Antibody mutations against a Myxococcia HPt domain-containing protein

The target is an HPt domain-containing protein from Myxococcia, possibly just one domain of it: MWMNKDEALQERLRVIRKGFFRKLPSRLTRIEDNKNQWLQSQDQEAYAAFYRDIHSLAGSASTFGAEELGMQARELTNMLKTFAQAPLPNETQRQTIDALLANLHQIVEAHVQ

The starting binder is an antibody Fv, numbered sequentially along each chain: VH: EVQLVESGGGLVQPGGSLRLSCAASEFDVDYFIISWVRQAPGKGLEWVSVIFPFEGTKYADSVKGRFTISRDSSKNTLYLQMNSLRAEDTAVYYCARTKNANSFAYWGQGTLVTVSS VL: DIQMTQPPSPLFASVGDRVTITCRASQSISDALAWYQQKPGKAPKLLIYKASTLHSGVPSRFSGSGSETEFTLTISSLQPDDFATYYCQQGYEYPLTFGQGTKVEIK

This is the structural model for those sequences.
Amino acid sequence: MWMNKDEALQERLRVIRKGFFRKLPSRLTRIEDNKNQWLQSQDQEAYAAFYRDIHSLAGSASTFGAEELGMQARELTNMLKTFAQAPLPNETQRQTIDALLANLHQIVEAHVQ
Amino acid sequence: EVQLVESGGGLVQPGGSLRLSCAASEFDVDYFIISWVRQAPGKGLEWVSVIFPFEGTKYADSVKGRFTISRDSSKNTLYLQMNSLRAEDTAVYYCARTKNANSFAYWGQGTLVTVSS
Amino acid sequence: DIQMTQPPSPLFASVGDRVTITCRASQSISDALAWYQQKPGKAPKLLIYKASTLHSGVPSRFSGSGSETEFTLTISSLQPDDFATYYCQQGYEYPLTFGQGTKVEIK
């Protein structure tokens, strides 16, 4: 009924990582909603929320060892910066945003078994 | 609720300088498009300057080279540094945050700048 | 620069009137048009954005229409609270520009 210090640390880290990934599906739903509101009405609040959430995900993913998730999130944040002066993406740019989001969804599904 | 509070207005002589502040609450200034808009006494509204996320700025031709918009993330505050002031710069200065399609849904109460000998 | 033109002030009206205020852009601005109400000593309030979308909390007696170069703000039944100055503003390109304002005064 005892664990050494290394085993207890590993168990705590596993629990924390599992909690991070468990919350990702609802977080991605919120991200998608903000993207849609931004694109429908040029809503700057929705743009800011969309960018902040993706940017935060990029940083958090690295901390929790989800490097592929972090790299895809960072690519999306870099693309989003080009719309900071409130132009809307054209058809091709929208397809690219959707493809990057689809990649994030796939990575999350692979982790939240 | 979103709030913008301007300060730093006052009486200044032509050729003088003044720095206006716009303190923001309930949102992070780093992620929003925020403008200065001014109104001369008894006159209409004039857009002056804008700051974008990630360092972009733009200025009206009438103030370009004399005014500088900036922000301090640690204080959640925007500034308008006004140099080489002229009588025609006399106005109430508002800071305003863009909501949709470059419309301004959030305004401060304004701060008066008077440029007079 | 895009010039925005409004009718001369003042526009005289009575409570209950249907009031229309026009705004003309010097070039096409698509639907990037906002309307503001301003009372003396106060900041402007957003009424309408994207030519016809009512801003949250604005009474439904206010409506906007138009596109490209011709825009209209309509107050379907003027209330005492509606005596104010109204500005149109284009959001299509910088510099952002406002109309000169149209003051609605009691007849």
């Amino acid at each position: 009924m005892w664990m050494n210090k290394d085993e207890a640390l590993q168990e705590r880290l596993r629990v924390i990582r599992k909690g991070f990934f468990r919350k990702l599906p609802s977080r991605l739903t919120r991200i998608e909603d903000n993207k849609n509101q931004w694109l429908q009405s040029q809503d700057q609040e929705a743009y800011a929320a969309f960018y902040r959430d993706i940017h935060s995900l990029a940083g958090s993913a690295s901390t929790f060892g989800a490097e592929e998730l972090g790299m895809q999130a960072r690519e999306l944040t870099n693309m989003l910066k080009t719309f900071a002066q409130a132009p809307l993406p054209n058809e091709t740019q929208r397809q690219t945003i959707d493809a990057l989001l689809a990649n994030l969804h796939q990575i999350v599904e692979a982790h939240v078994q | 609720e979103v709030q913008l509070v301007e300060s730093g207005g006052g009486l200044v002589q032509p050729g003088g300088s003044l720095r206006l502040s716009c303190a923001a609450s309930e949102f992070d200034v780093d992620y929003f498009i925020i403008s200065w808009v001014r109104q001369a006494p008894g006159k209409g509204l004039e857009w002056v300057s804008v700051i974008f996320p990630f360092e972009g700025t733009k200025y009206a031709d009438s103030v370009k080279g004399r005014f500088t918009i900036s922000r301090d993330s640690s204080k959640n505050t925007l500034y308008l540094q006004m140099n080489s002031l002229r009588a025609e710069d006399t106005a109430v200065y508002y800071c305003a945050r863009t909501k949709n399609a470059n419309s301004f849904a959030y305004w401060g109460q304004g701060t008066l700048v008077t440029v007079s000998s | 620069d895009i010039q925005m033109t409004q009718p001369p002030s003042p526009l005289f009206a009575s409570v209950g009137d249907r009031v229309t205020i026009t705004c003309r852009a010097s070039q096409s601005i698509s639907d990037a048009l906002a309307w503001y109400q301003q009372k003396p000593g106060k900041a402007p309030k957003l009424l309408i954005y994207k030519a016809s979308t009512l801003h949250s909390g604005v009474p439904s007696r206010f409506s906007g229409s138009g596109s490209e170069t011709e825009f209209t703000l309509t107050i379907s039944s003027l209330q005492p609270d509606d005596f104010a100055t109204y500005y149109c503003q284009q959001g299509y390109e910088y510099p952002l520009t406002f109309g000169q304002g149209t003051k609605v005064e009691i007849k």

The target site combines helical residues S41, Q44, E45, Y47, A48, Y51, R52 and K81 with loop residues Q42, D43 and A84 to P87. At the outset, VH CDR-H1 lies against the Q44 to R52 stretch, CDR-H2 against Y51, K81, A84 and Q85, and CDR-H3 against S41 to E45. Nothing here is measured: all structures and outcomes are computer predictions. Each variant is compared with the working design, the best so far.

What does F to L at VH position 32 do? Predicted binding is about unchanged. In CDR-H1, F32 packs against target Q44, E45 and A48, whereas the smaller leucine only grazes Q44 and A48. The ring seems dispensable, but with no gain, F32 stays.

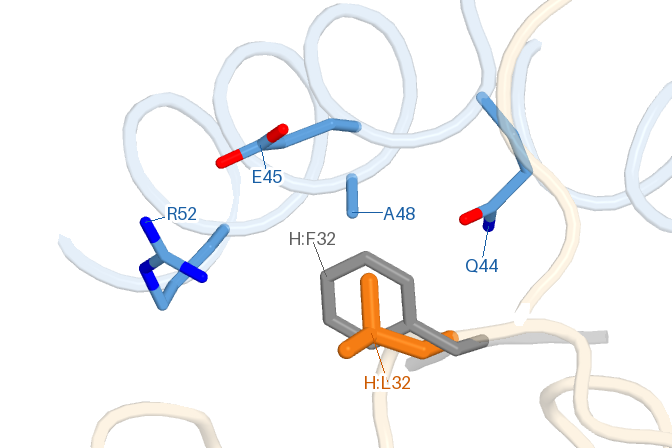
F to L at VH 32 near target Q44, E45, A48 and R52, with the old side chain gray, the new one orange and target residues blue. Each close-up shows one of several predicted models, with close polar atoms joined by dashes; the text counts only contacts that most of the models share.

How does F to Y at VH position 52 fare? It is predicted to weaken binding. Either ring in this CDR-H2 position rests on target Q85, so the contacts do not explain the loss. The added hydroxyl may be poorly accommodated.

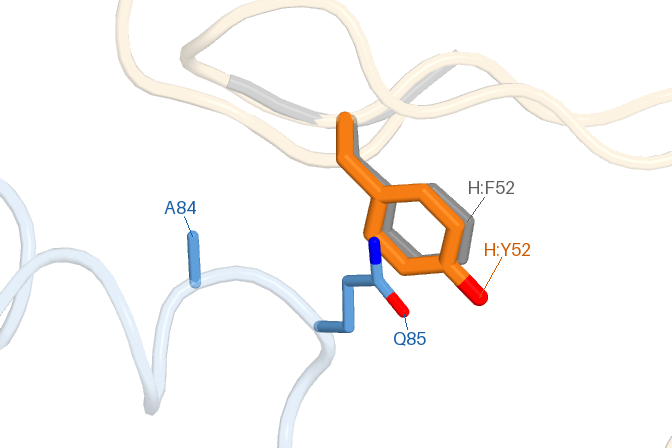
F to Y at VH 52, with target A84 and Q85.

What about A to Q at VH position 101? The prediction is roughly a tie. A101, in CDR-H3, packs on target Q42 and shares a backbone hydrogen bond with it. Glutamine keeps the packing without that bond, and the working design retains alanine.

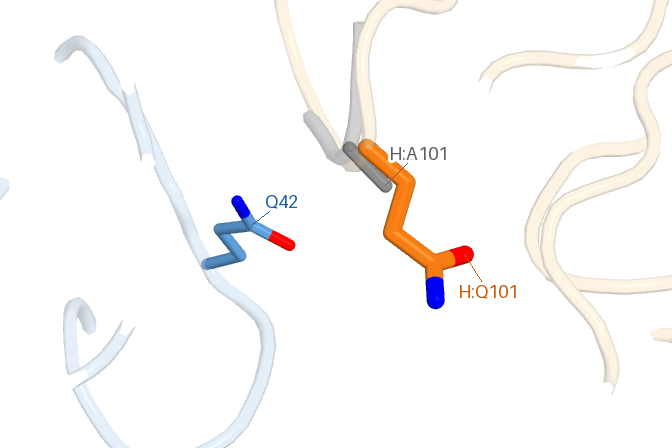
A to Q at VH 101, with target Q42.

What happens when VH takes both K to Q at position 99 and Y to D at position 106? The variant comes out far behind in the prediction. In CDR-H3, K99 forms salt bridges with target D43 and E45, while Y106 only brushes E45. The variant cannot be placed reliably on the target. Removing a positive charge and adding a negative one near acidic residues could both hurt, and their effects cannot be separated.

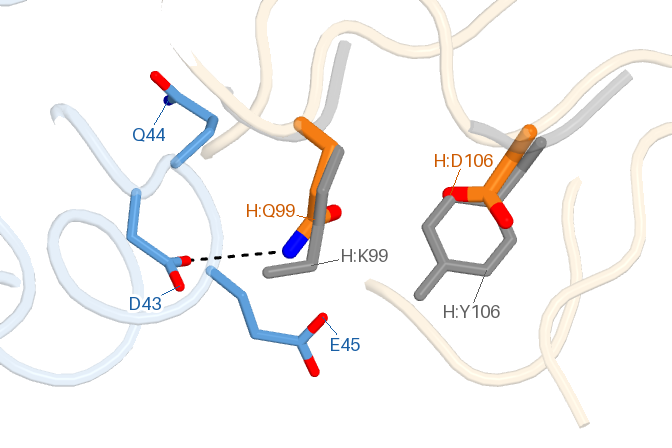
K to Q at VH 99 and Y to D at VH 106, with target D43, Q44 and E45.

How does A to S at VH position 101 compare? It is computed to be unfavorable. Serine loses the backbone hydrogen bond to target Q42 and only skims S41 and Q42. Since glutamine loses that bond without penalty, packing against Q42 may be what matters.

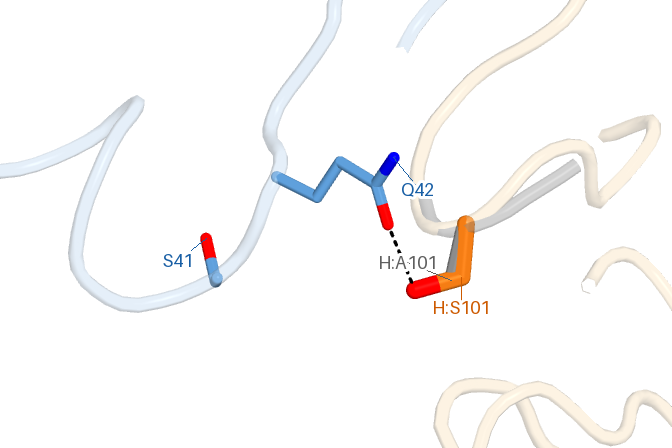
A to S at VH 101, with target S41 and Q42.

What follows from E to P at VH position 55? Binding is predicted to weaken. E55, in CDR-H2, has no stable target contact, and proline makes only a glancing one with Q85. Elsewhere, VH N100 loses a hydrogen bond to target S41. Proline's constrained backbone may reshape the loop and shift the whole fit.

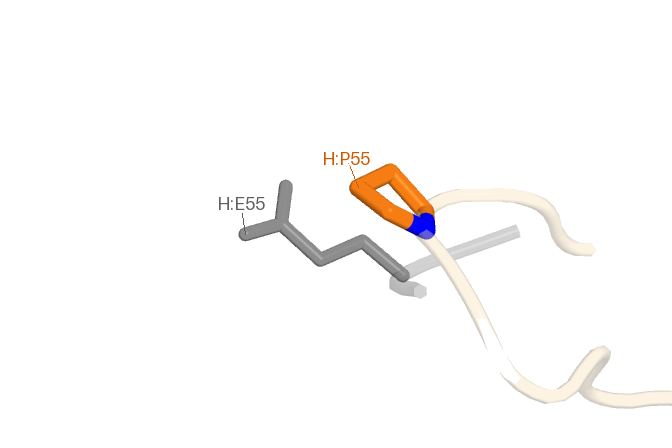
E to P at VH 55, with no target residue near enough to draw.

And K to L at VH position 99? This mutation is predicted to weaken binding greatly. No dependable binding arrangement emerges, and leucine cannot supply the charge that pairs lysine with target D43 and E45. Both variants lacking K99 fall far behind, suggesting that this acidic patch needs a positive partner.

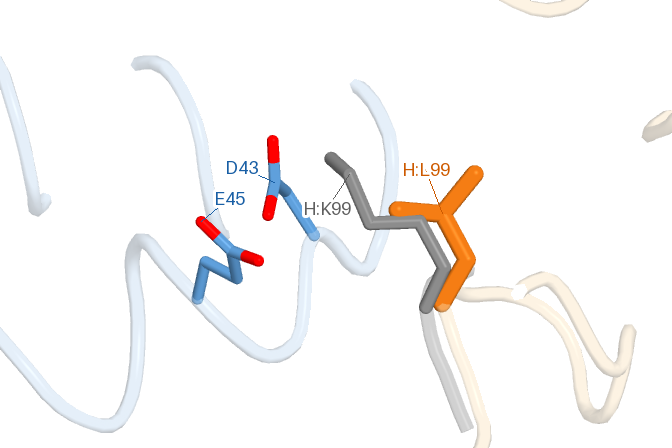
K to L at VH 99, with target D43 and E45.

What is the effect of F to Y at VH position 32 together with F to G at VH position 54? The pair is computed to be highly unfavorable, and its placement is uncertain. Glycine removes the CDR-H2 ring that covers target Y51, K81 and A84, while tyrosine adds a hydroxyl in the region of Q44, E45 and A48. Lost packing is a plausible cause, but either mutation could be responsible.

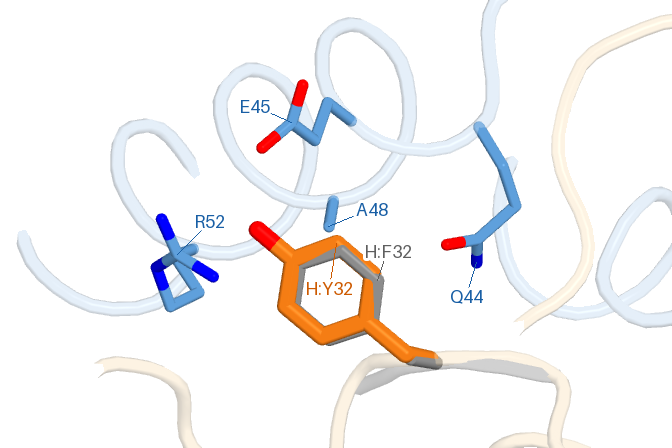
F to Y at VH 32, with the variant overlaid on the earlier design's pose, near target Q44, E45, A48 and R52.

Where does P to Q at VH position 53 land? It comes out far behind in the prediction. P53 sits against target A84, and with glutamine no convincing complex forms. Proline probably both shapes CDR-H2 and offers a compact nonpolar surface to the alanine.

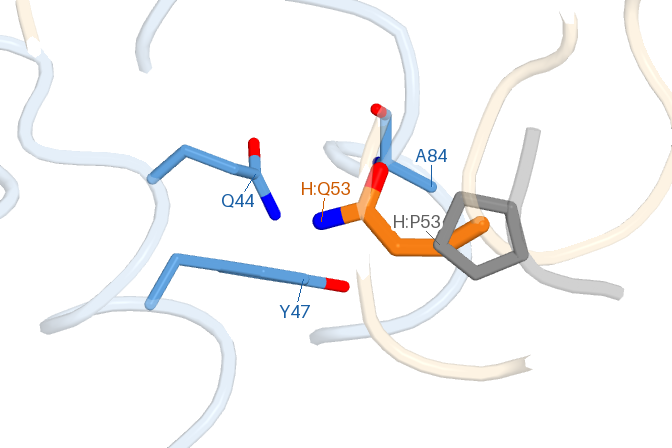
P to Q at VH 53, with target Q44, Y47 and A84.

What does Y to Q at VL position 92 do? Predicted binding hardly moves. Neither residue at this CDR-L3 position contacts the target consistently, which fits an interface carried by VH. The tyrosine stays.

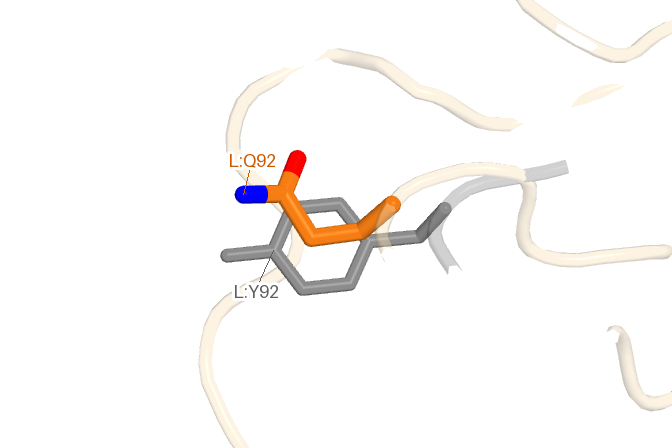
Y to Q at VL 92, with no target residue within drawing range.

How about F to H at VH position 52? A large weakening of binding is predicted. F52 rests on target Q85, whereas the histidine variant has no trustworthy position on the target. Tyrosine and histidine both make this ring more polar, so the spot appears to prefer a nonpolar one.

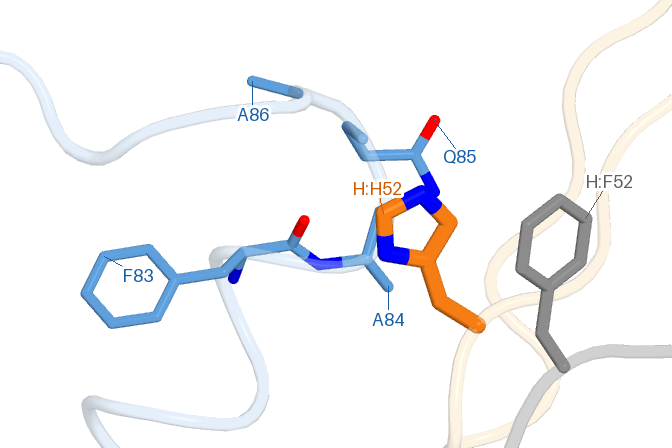
F to H at VH 52, with target F83, A84, Q85 and A86.

What if VH carries F to A at position 52 and P to A at position 53? The variant falls far behind in the prediction and cannot be docked with confidence. The original residues lie against target Q85 and A84, respectively. Alanines offer less surface and a more flexible backbone, though each mutation's share of the loss is unknown.

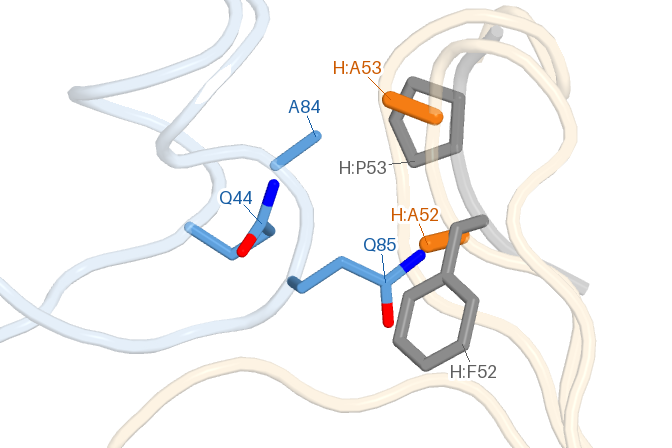
F to A at VH 52 and P to A at VH 53, with target Q44, A84 and Q85.

What comes of P to D at VH position 53 with G to I at VH position 56? This combination is computed to be strongly unfavorable, leaving the binding geometry unresolved. Aspartate puts a charge where proline meets target A84, and isoleucine adds bulk where glycine just reaches Q85. Either might distort CDR-H2.

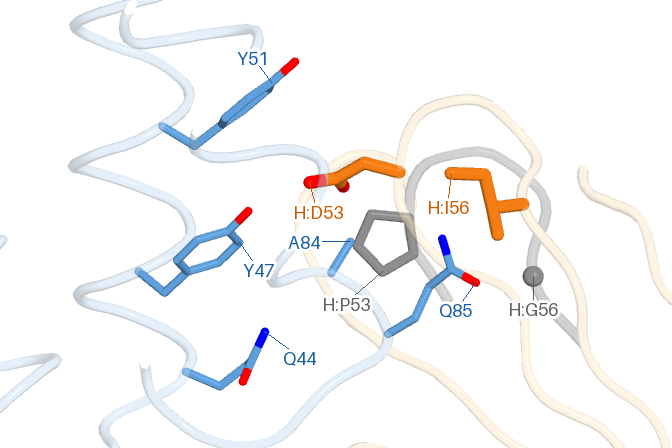
P to D at VH 53 and G to I at VH 56, with target Q44, Y47, Y51, A84 and Q85.

How do F to Y at VH position 54 and Y to W at VH position 106 fare together? They are predicted to weaken binding sharply. The ring lying on target Y51, K81 and A84 acquires a hydroxyl, and the ring at the edge of E45 grows. Crowding is possible, but without a reliable complex the cause remains open.

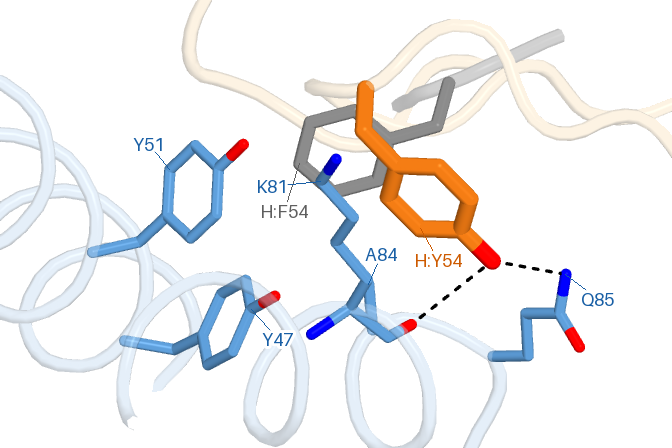
F to Y at VH 54, with target Y47, Y51, K81, A84 and Q85.

What about F to M at VH position 32? It is predicted to strengthen binding, and this variant becomes the working design. Phenylalanine packs on target Q44, E45 and A48, but methionine only on E45, so the contacts do not account for the gain. Its flexible, unbranched chain may settle against the helix more easily than phenylalanine or leucine.

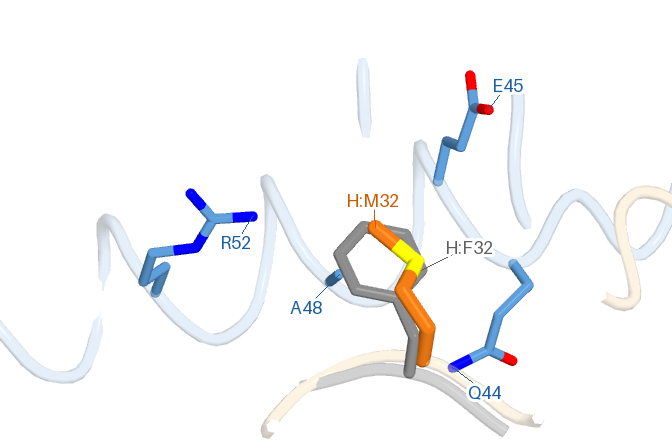
F to M at VH 32, with target Q44, E45, A48 and R52.

What happens with Y to M at VH position 31 and N to Y at VH position 102? The variant comes out ahead in the prediction, and both mutations join M32 in the working design. In CDR-H1, M31 keeps the tyrosine's backbone hydrogen bond to target Q44 and its packing on Y51 and R52, and adds packing on A48. In CDR-H3, N102 only grazes target A86, whereas Y102 packs on it and hydrogen bonds to the backbone of Q85 and A86. Meanwhile, VH M32 gains packing on Q44, and VH K99 stops packing on E45 but keeps its salt bridges. A closer fit to helix and loop may explain the result, but neither mutation can be credited alone.

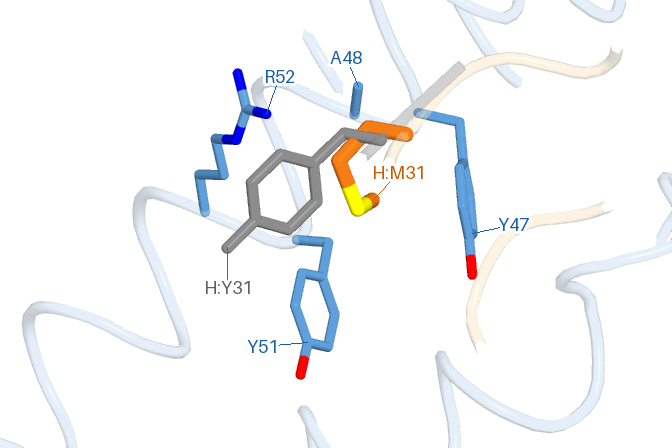
Y to M at VH 31, with target Y47, A48, Y51 and R52.

What does P to R at VH position 53 do? It is computed to be very unfavorable. Arginine keeps proline's packing on target A84, adds packing on Y47, and hydrogen bonds to Q44 and the backbone of F83 and A84. However, VH M31 loses its backbone hydrogen bond to Q44. Every variant replacing P53 falls far behind, suggesting that its compact, rigid shape is worth more than extra contacts.

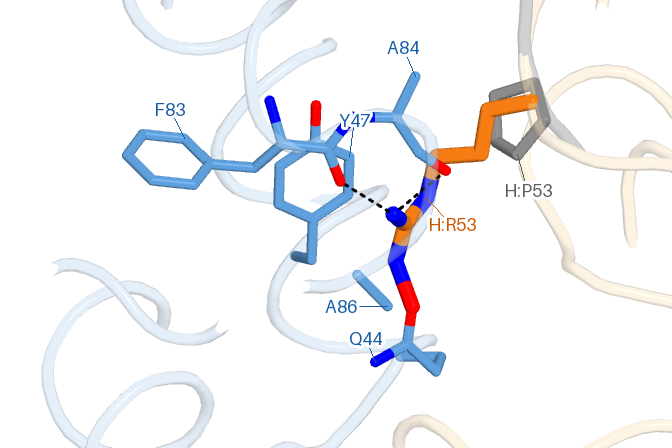
P to R at VH 53, with target Q44, Y47, F83, A84 and A86.

The best design overall carries VH M31, M32 and Y102. It is predicted to bind far more strongly than the start, with moderate confidence in the modelled interface. Its sequence is: VH: EVQLVESGGGLVQPGGSLRLSCAASEFDVDMMIISWVRQAPGKGLEWVSVIFPFEGTKYADSVKGRFTISRDSSKNTLYLQMNSLRAEDTAVYYCARTKNAYSFAYWGQGTLVTVSS VL: DIQMTQPPSPLFASVGDRVTITCRASQSISDALAWYQQKPGKAPKLLIYKASTLHSGVPSRFSGSGSETEFTLTISSLQPDDFATYYCQQGYEYPLTFGQGTKVEIK

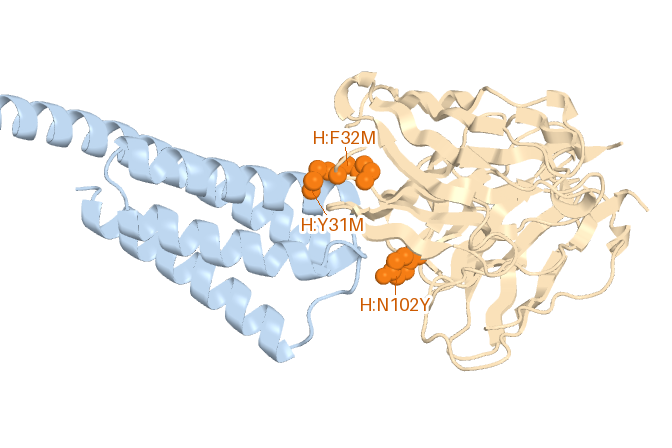
The final complex, with the target pale blue, the binder pale orange and side chains that differ from the start as orange spheres.

For this target, the predictions favor positive charge facing D43 and E45, supplied by VH K99 and, at E45, by VH R97. They favor nonpolar VH F52, P53 and F54 against target Q85, A84, Y51 and K81. Flexible methionine suits VH 32 along the target helix, and VH M31 and Y102 are favored as a pair, with the tyrosine reaching the target's Q85 and A86 backbone. VH 101 does best with a residue that packs on target Q42, such as alanine or glutamine. VH N100 hydrogen bonds to target S41 and VH D28 forms a salt bridge with target R52, though neither is tested by mutation. The predictions argue against neutralizing VH K99, replacing VH P53, or placing a polar ring at VH 52, proline at VH 55 or serine at VH 101.